The target is a DUF3368 domain-containing protein from Chloroflexota.

Target sequence: MPQVVDNTVLTNFCLVDRLDILHSLFGNVYVTHEVREEVLRGLAEGYAFMSRAEADIGVGPGSWLQLVGFDTSDEEQSFREFTMGLGFGEASCLALSRHRGWMVLTDDKSARRKLQDEELPLTGTLGILRLAVEREVLSAQEGNELLRRMAAAGYRSPYDDLRDMDQA

Starting nanobody, numbered sequentially: QVQLVESGGGLVQAGGSLRLSCAASGITVSSNTMGWYRQAPGKERELVAGILSVTGRTYYADSVKGRFTISRDNAKNTVYLQMNSLKPEDTAVYYCAAYLYMRPSDPYWGQGTQVTVSS

Modelled complex:
């Protein structure tokens, strides 16, 4: 199952300089034109750490963050519908999930709710860190340290320890 | 504080043209994704046109492609919707929206401007 990532997840992993975790877990990951726009806006706003994501976005086999656009008018229509309650980056990811069945990597509350309402596949930063620990890409200690660093930079997690997610 | 004020609506004959304006304050239109939406009576609001800030990529509903054009004037901090070849089906309240980087799923909305296309 392919994954498409929005700016919320990219930001968290760029903040802690561990974008490599996404690459290790998923291989190639898709980034829409609309999500790339948000990366570029972040750079223009002075969030220099987003250069890590921008450097890895491209087309073809030399880039693991694969730039992607809509293939059909149905995808474009779904995108336009989703912009009613979502930013353009999130809306584009949901359009691809609805029509291609791709998993959406997002921490945006509104995007997550809409994906759940439509029973579309999703995960977020916490799920990614837990998966990284399960696959031994990280130790539990390393995962909890990354979560703490993301929280110190403004990421609002519902859990202080990745082990607590098993209660959900 | 962010304010978006639409103007330029009115009554127009089918086949005619109007230009809508969205004057922004509290944000810079060149730095934010901007959209025009419309809502006809008894229907849900829909995206008519959008424009991205950095790349300038534009979006249009299928029903308006080739007839409507979104643009912006950075000096006036204003976004426009040029509407040509108007049809009765274009009758709606038109809203401007701004998508801020830090809260992209919580856009700011204008009050709306009525467009009525008579046959």
């Amino acid at each position: 199952m392919p994954q498409v990532v929005d700016n919320t997840v990219l930001t968290n992993f760029c903040l802690v300089d561990r974008l490599d975790i996404l690459h290790s877990l998923f291989g190639n990951v898709y980034v829409t034109h609309e999500v790339r726009e948000e990366v570029l806006r972040g750079l223009a706003e002075g969030y220099a750490f987003m250069s890590r994501a921008e450097a890895d976005i491209g087309v073809g086999p030399g880039s693991w963050l694969q730039l992607v656009g809509f293939d059909t008018s149905d995808e474009e229509q779904s995108f336009r519908e989703f912009t009613m309650g979502l930013g353009f980056g999130e809306a584009s990811c949901l359009a691809l999930s609805r029509h291609r069945g791709w998993m959406v990597l997002t921490d945006d509350k509104s995007a997550r709710r809409k994906l759940q309402d439509e029973e579309l596949p999703l995960t977020g930063t916490l799920g990614i860190l837990r998966l990284a620990v399960e696959r031994e890409v990280l130790s539990a200690q390393e995962g909890n340290e990354l979560l703490r660093r993301m929280a110190a930079a403004g990421y609002r997690s519902p859990y202080d320890d990745l082990r607590d997610m098993d209660q959900a | 504080q962010v304010q978006l004020v639409e103007s330029g609506g009115g009554l127009v004959q089918a086949g005619g043209s109007l230009r809508l304006s969205c004057a922004a304050s509290g944000i810079t239109v060149s730095s934010n994704t901007m959209g025009w939406y419309r809502q006809a009576p008894g229907k849900e609001r829909e995206l008519v046109a959008g424009i991205l800030s950095v790349t300038g990529r534009t979006y249009y509903a299928d029903s308006v492609k080739g007839r409507f054009t979104i643009s912006r004037d950075n000096a006036k901090n204003t976004v426009y919707l040029q509407m040509n070849s108007l049809k009765p089906e274009d009758t709606a309240v038109y809203y401007c929206a701004a998508y801020l980087y830090m809260r992209p799923s919580d856009p700011y909305w204008g009050q709306g401007t009525q467009v009525t296309v008579s046959s």

All structures and effects described here are computed predictions, unverified by experiment.

The first design applies L52K+Y101N to the starting nanobody, our initial template. L52 in CDR2 rests against target E37 and F88, while Y101 in CDR3 hydrogen-bonds to target N7 and contacts E38, R41, G42 and Y47. This binder is expected to bind far less avidly than the template, which is retained. No reliable pose emerges. Losing two packing side chains may be responsible, but their effects cannot be separated.

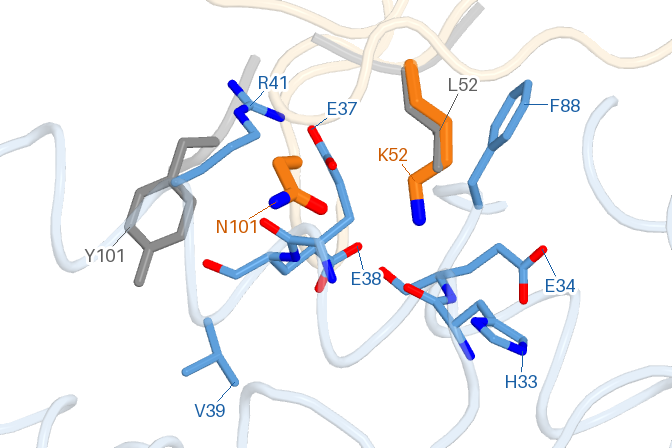
L52K+Y101N overlaid on the template's pose near target E37, R41 and F88, with old side chains gray, new ones orange and target residues blue. In every panel, a dashed line is a polar contact in that particular model; the text goes by what most predictions agree on, which may be fewer bonds.

S31G removes a CDR1 side chain from a residue whose backbone hydrogen-bonds to target R41. The predicted effect on binding is essentially nil, and the template stands. Glycine only grazes R41, suggesting that this bond contributes little.

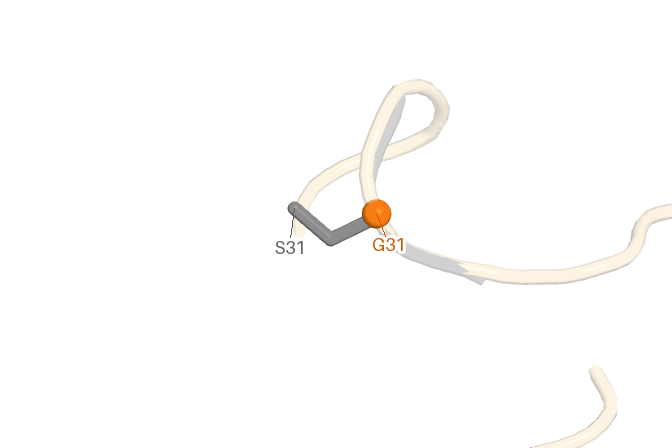
S31G, with no target residue near enough to draw.

S31Y puts a large ring on that same partner of target R41. Given this substitution, the nanobody is predicted to bind worse, so serine stays. Tyrosine loses the backbone bond and merely brushes target R41 and E45. Since glycine loses the bond harmlessly, bulk is the likelier problem.

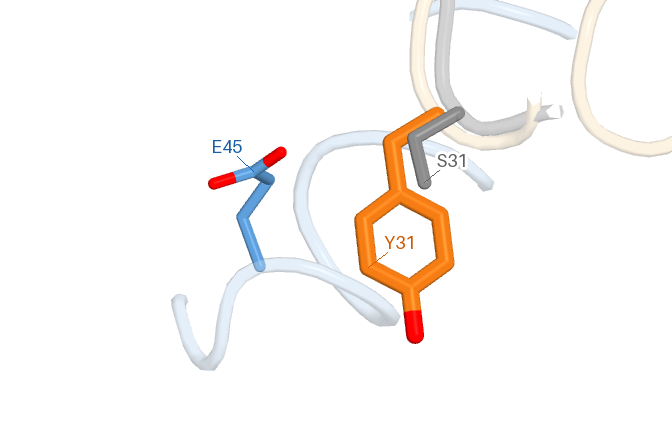
S31Y beside target E45.

Y59V+Y101S replaces two binder tyrosines. Y59 in CDR2 hydrogen-bonds to target E34 and lies against F79 and F88, while Y101 covers the patch around target G42. Predicted affinity falls sharply, and the pair is dropped. The binder cannot be placed with confidence, plausibly because small side chains cannot fill the space of either ring.

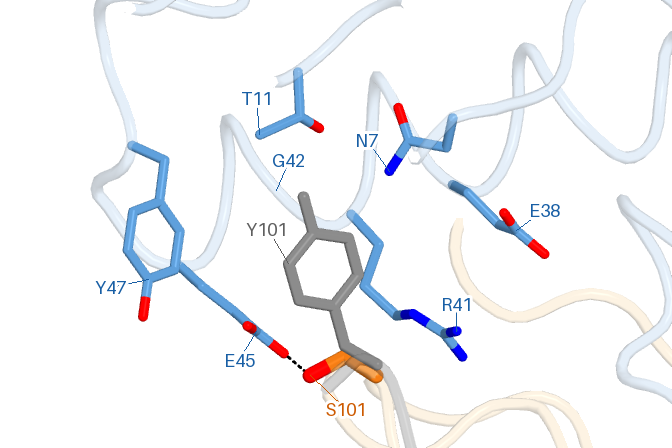
Y101S among target N7, E38, R41, G42 and Y47.

Y59K alone changes the ring that meets target E34, F79 and F88. According to the structural model, it greatly decreases binding, and the template is kept. Lysine forms a salt bridge with E34, but the aromatic packing disappears, as does the hydrogen bond from binder S105 to target G87. A complementary charge apparently cannot replace a ring against two phenylalanines.

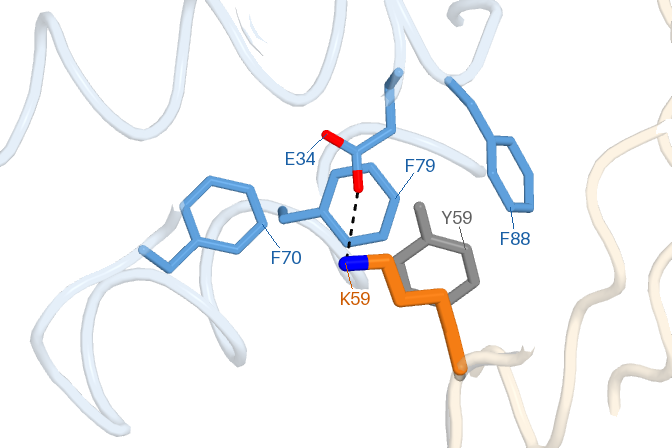
Y59K with target E34, F79 and F88.

L100Y+S105E alters CDR3, where L100 skims target R41 and S105 contacts target L86 while hydrogen-bonding to D108 and the G87 backbone. The change is expected to hurt binding and is discarded. Y100 finds no stable partner, and E105 sits near the similarly negative D108. Binder Y99 also loses its bond to target R41, and Y101 its contacts with target N7 and Y47. Charge repulsion may unsettle the loop, though L100Y could contribute.

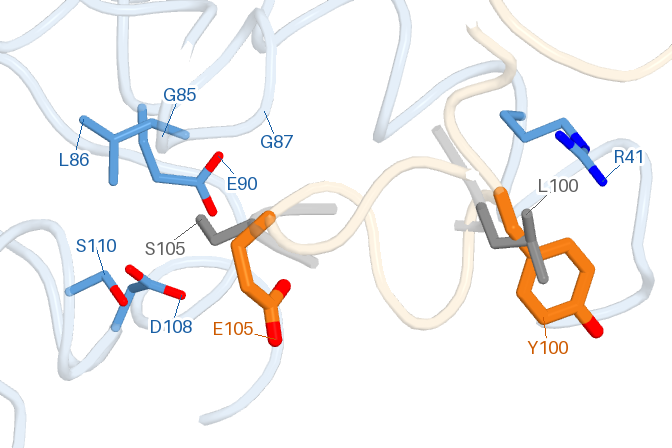
L100Y+S105E near target R41, L86, G87 and D108.

Y99H changes a CDR3 residue that lies against target G87 and F88, hydrogen-bonds to the T83 backbone, and reaches R41 through its own backbone. This binder is expected to bind more avidly, and it becomes the template. Histidine keeps the R41 bond and F88 packing while giving up the other contacts. A smaller ring may simply fit this spot more comfortably.

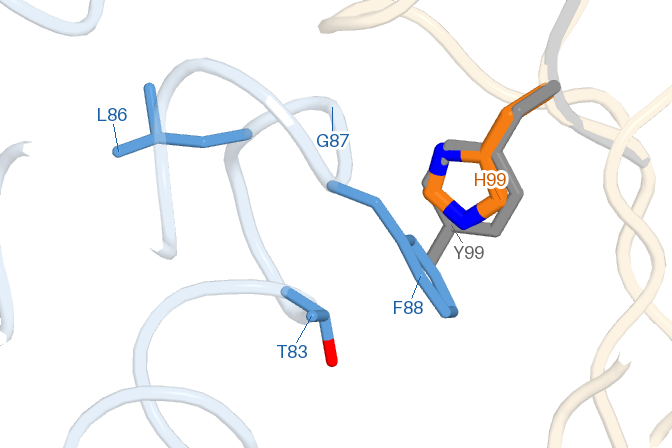
Y99H beside target T83, G87 and F88.

T33V+Y101F removes two hydroxyls. In the template, T33 in CDR1 touches target F88, and Y101 bonds to target N7 while covering R41, G42, E45 and Y47. The modelled effect is improved binding, so both substitutions are carried forward. The packing survives at both positions without the N7 bond. Binder H99 gains a bond to the target L86 backbone, although it and binder N32 lose bonds to R41, and binder R57 loses a salt bridge to target E34. One or both sites may prefer a nonpolar group, which is cheaper to remove from water.

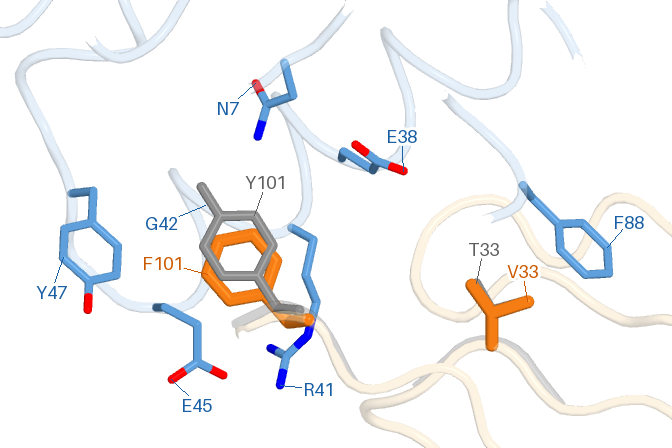
T33V+Y101F with target N7, R41, Y47 and F88.

R103G+D106G replaces two charged CDR3 residues, neither in lasting contact with the target. With these glycines the nanobody is predicted to bind better, and it becomes the template. G103 still has no partner, and G106 only skims target G85 and L86. Elsewhere, binder A61 now meets target R80, and binder M102 meets target Y47. The backbone of binder S105 pairs with target G87, replacing earlier bonds from P104 and S105. Glycine's flexibility may let the loop settle more favorably.

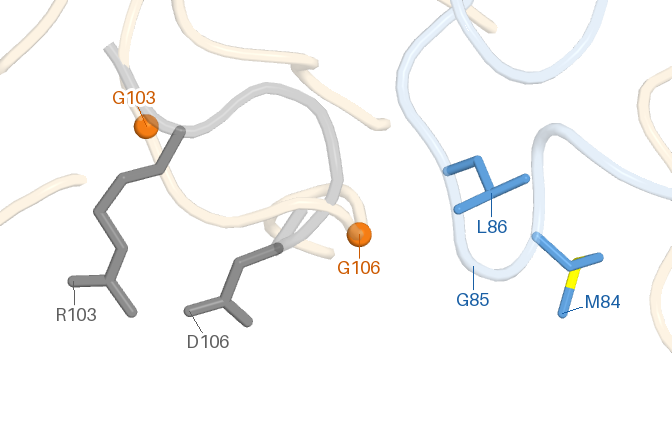
R103G+D106G near target M84, G85 and L86.

V33Y+H99W enlarges two residues that touch target F88, with H99 also resting on target T83. Computed affinity is much worse, so the template holds. Both new rings reach F88. Y33 adds contacts with target E37 and E38, and W99 hydrogen-bonds to the target backbone at T83 and L86. These gains do not explain the loss, though crowding around F88 is possible.

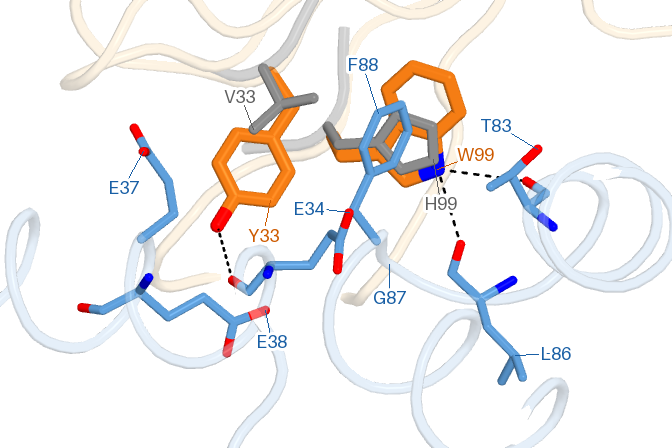
V33Y+H99W among target E37, E38, T83 and F88.

S53D+S105N exchanges two serines. S53 in CDR2 holds target E37 by backbone and side chain, while S105 engages target L86, G87 and D108. The model predicts about the same binding, and the pair is not adopted. D53 keeps the backbone bond and forms a salt bridge with target R41, but brings negative charge near E37. N105 bonds to target D108 and S110, giving up L86 and G87. Gains and losses may cancel.

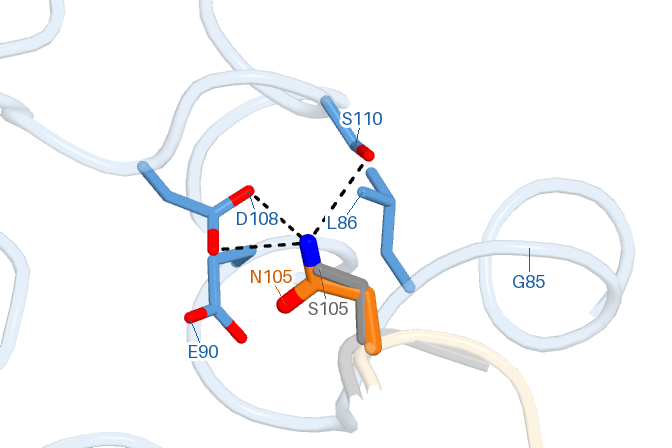
S105N beside target L86, D108 and S110.

L52G+R57I changes CDR2, where L52 lies on target E37 and F88, and R57 on target H33. The change is predicted to hurt binding and is left behind. Both new residues only graze E37. Binder T55 gains packing there, but S53 loses its hydrogen bonds and V54 its packing with that glutamate. Leucine may brace this loop, although its role is not isolated.

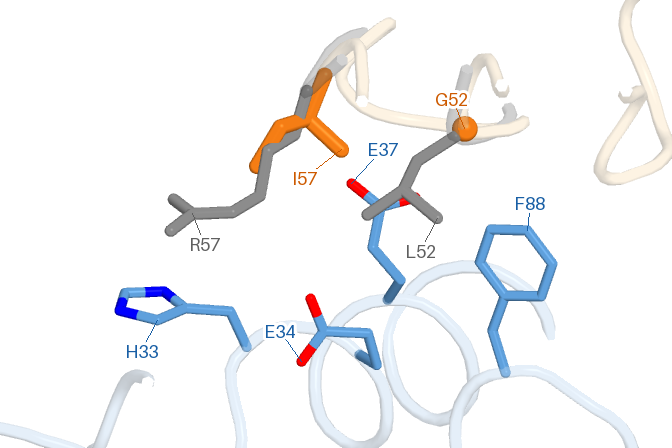
L52G+R57I near target H33, E37 and F88.

H99Y+G106D restores two starting residues. H99 rests on target T83 and F88, and G106 lightly touches target G85 and L86. This binder is expected to bind less avidly than the template, which remains. Y99 regains its bond to the T83 backbone, D106 hardly reaches G85, and binder A61 leaves target R80. The larger ring, a stiffer loop or both could be responsible.

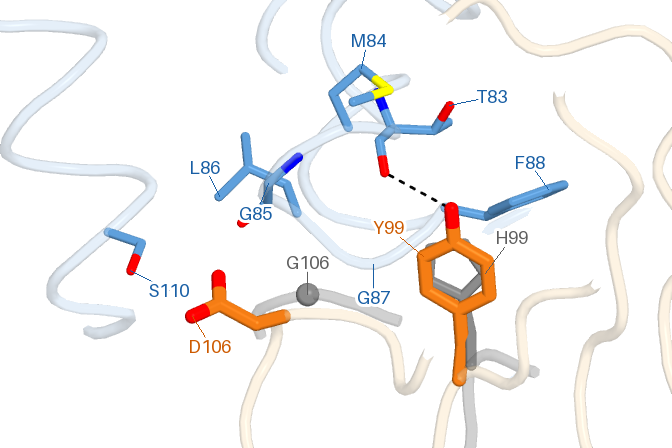
H99Y+G106D with target T83, G85, G87 and F88.

S31Y+S53R enlarges the serines that hydrogen-bond to target R41 and E37, respectively. The expected effect is a large reduction in binding, so neither substitution is kept. Y31 only brushes R41, while R53 leans on R41 and keeps just the backbone bond to E37. Binder V54 loses R41, F101 trades target E45 for E38, and M102 loses target Y47. S31Y was unfavorable on an earlier template, and a bulky positive residue beside R41 probably adds to the cost.

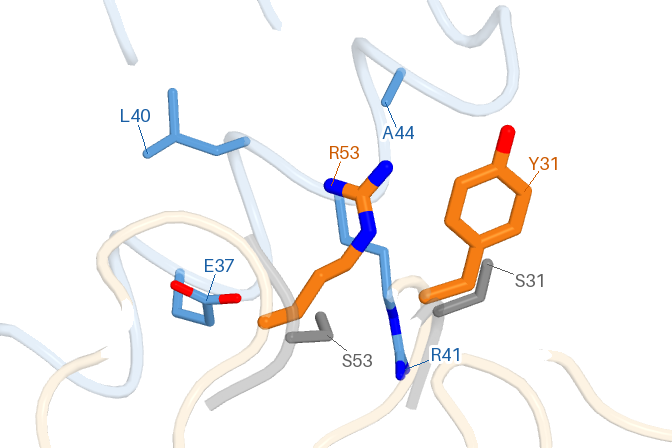
S31Y+S53R near target E37, L40 and R41.

H99Y alone replaces the histidine against target T83 and F88. Given this substitution, the nanobody is predicted to bind worse, so histidine stays. Tyrosine bonds to the T83 backbone and contacts target G87 and F88. Histidine is thus favored in two backgrounds, suggesting that fit matters more here than an added hydrogen bond.

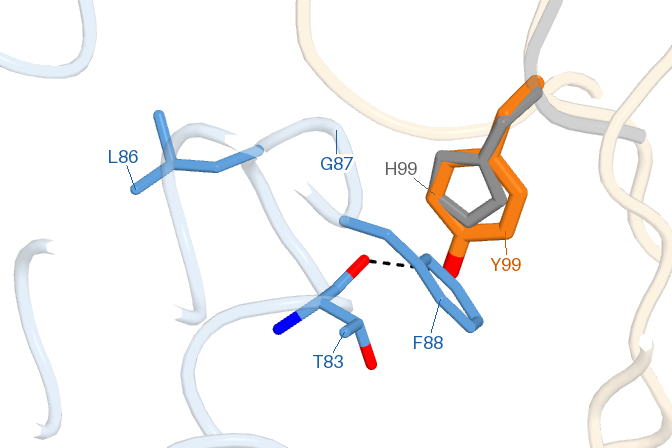
H99Y beside target T83, G87 and F88.

The best design carries T33V+Y99H+Y101F+R103G+D106G. It is predicted to bind far better than the starting nanobody, with a confidently modelled interface.

Final sequence: QVQLVESGGGLVQAGGSLRLSCAASGITVSSNVMGWYRQAPGKERELVAGILSVTGRTYYADSVKGRFTISRDNAKNTVYLQMNSLKPEDTAVYYCAAHLFMGPSGPYWGQGTQVTVSS

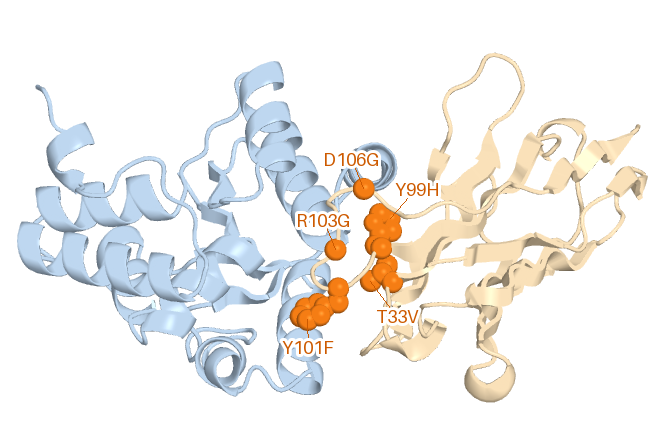
The final complex, with the target pale blue, the binder pale orange and the substituted side chains as orange spheres.

The predictions favor a binder that surrounds target F88 with compact V33, aliphatic L52, aromatic Y59 and the small ring of H99. Binder S53, V54 and T55 hold target E37 through hydrogen bonds, and an aromatic ring at binder position 101 covers target R41, G42 and E45 without needing a hydroxyl. In CDR3, glycines at 103 and 106 are favored as a pair, along with a neutral hydrogen-bonding residue at 105 facing target D108. Framework Y37, R45 and W109 cover target M84, though their preferences are untested.

The predictions argue against trading the ring at binder position 59 for a charge, or placing tyrosine at 31 or 99. Paired substitutions also suggest avoiding lost packing at 52 or 101, large rings at both 33 and 99, arginine at 53 and negative charge at 105.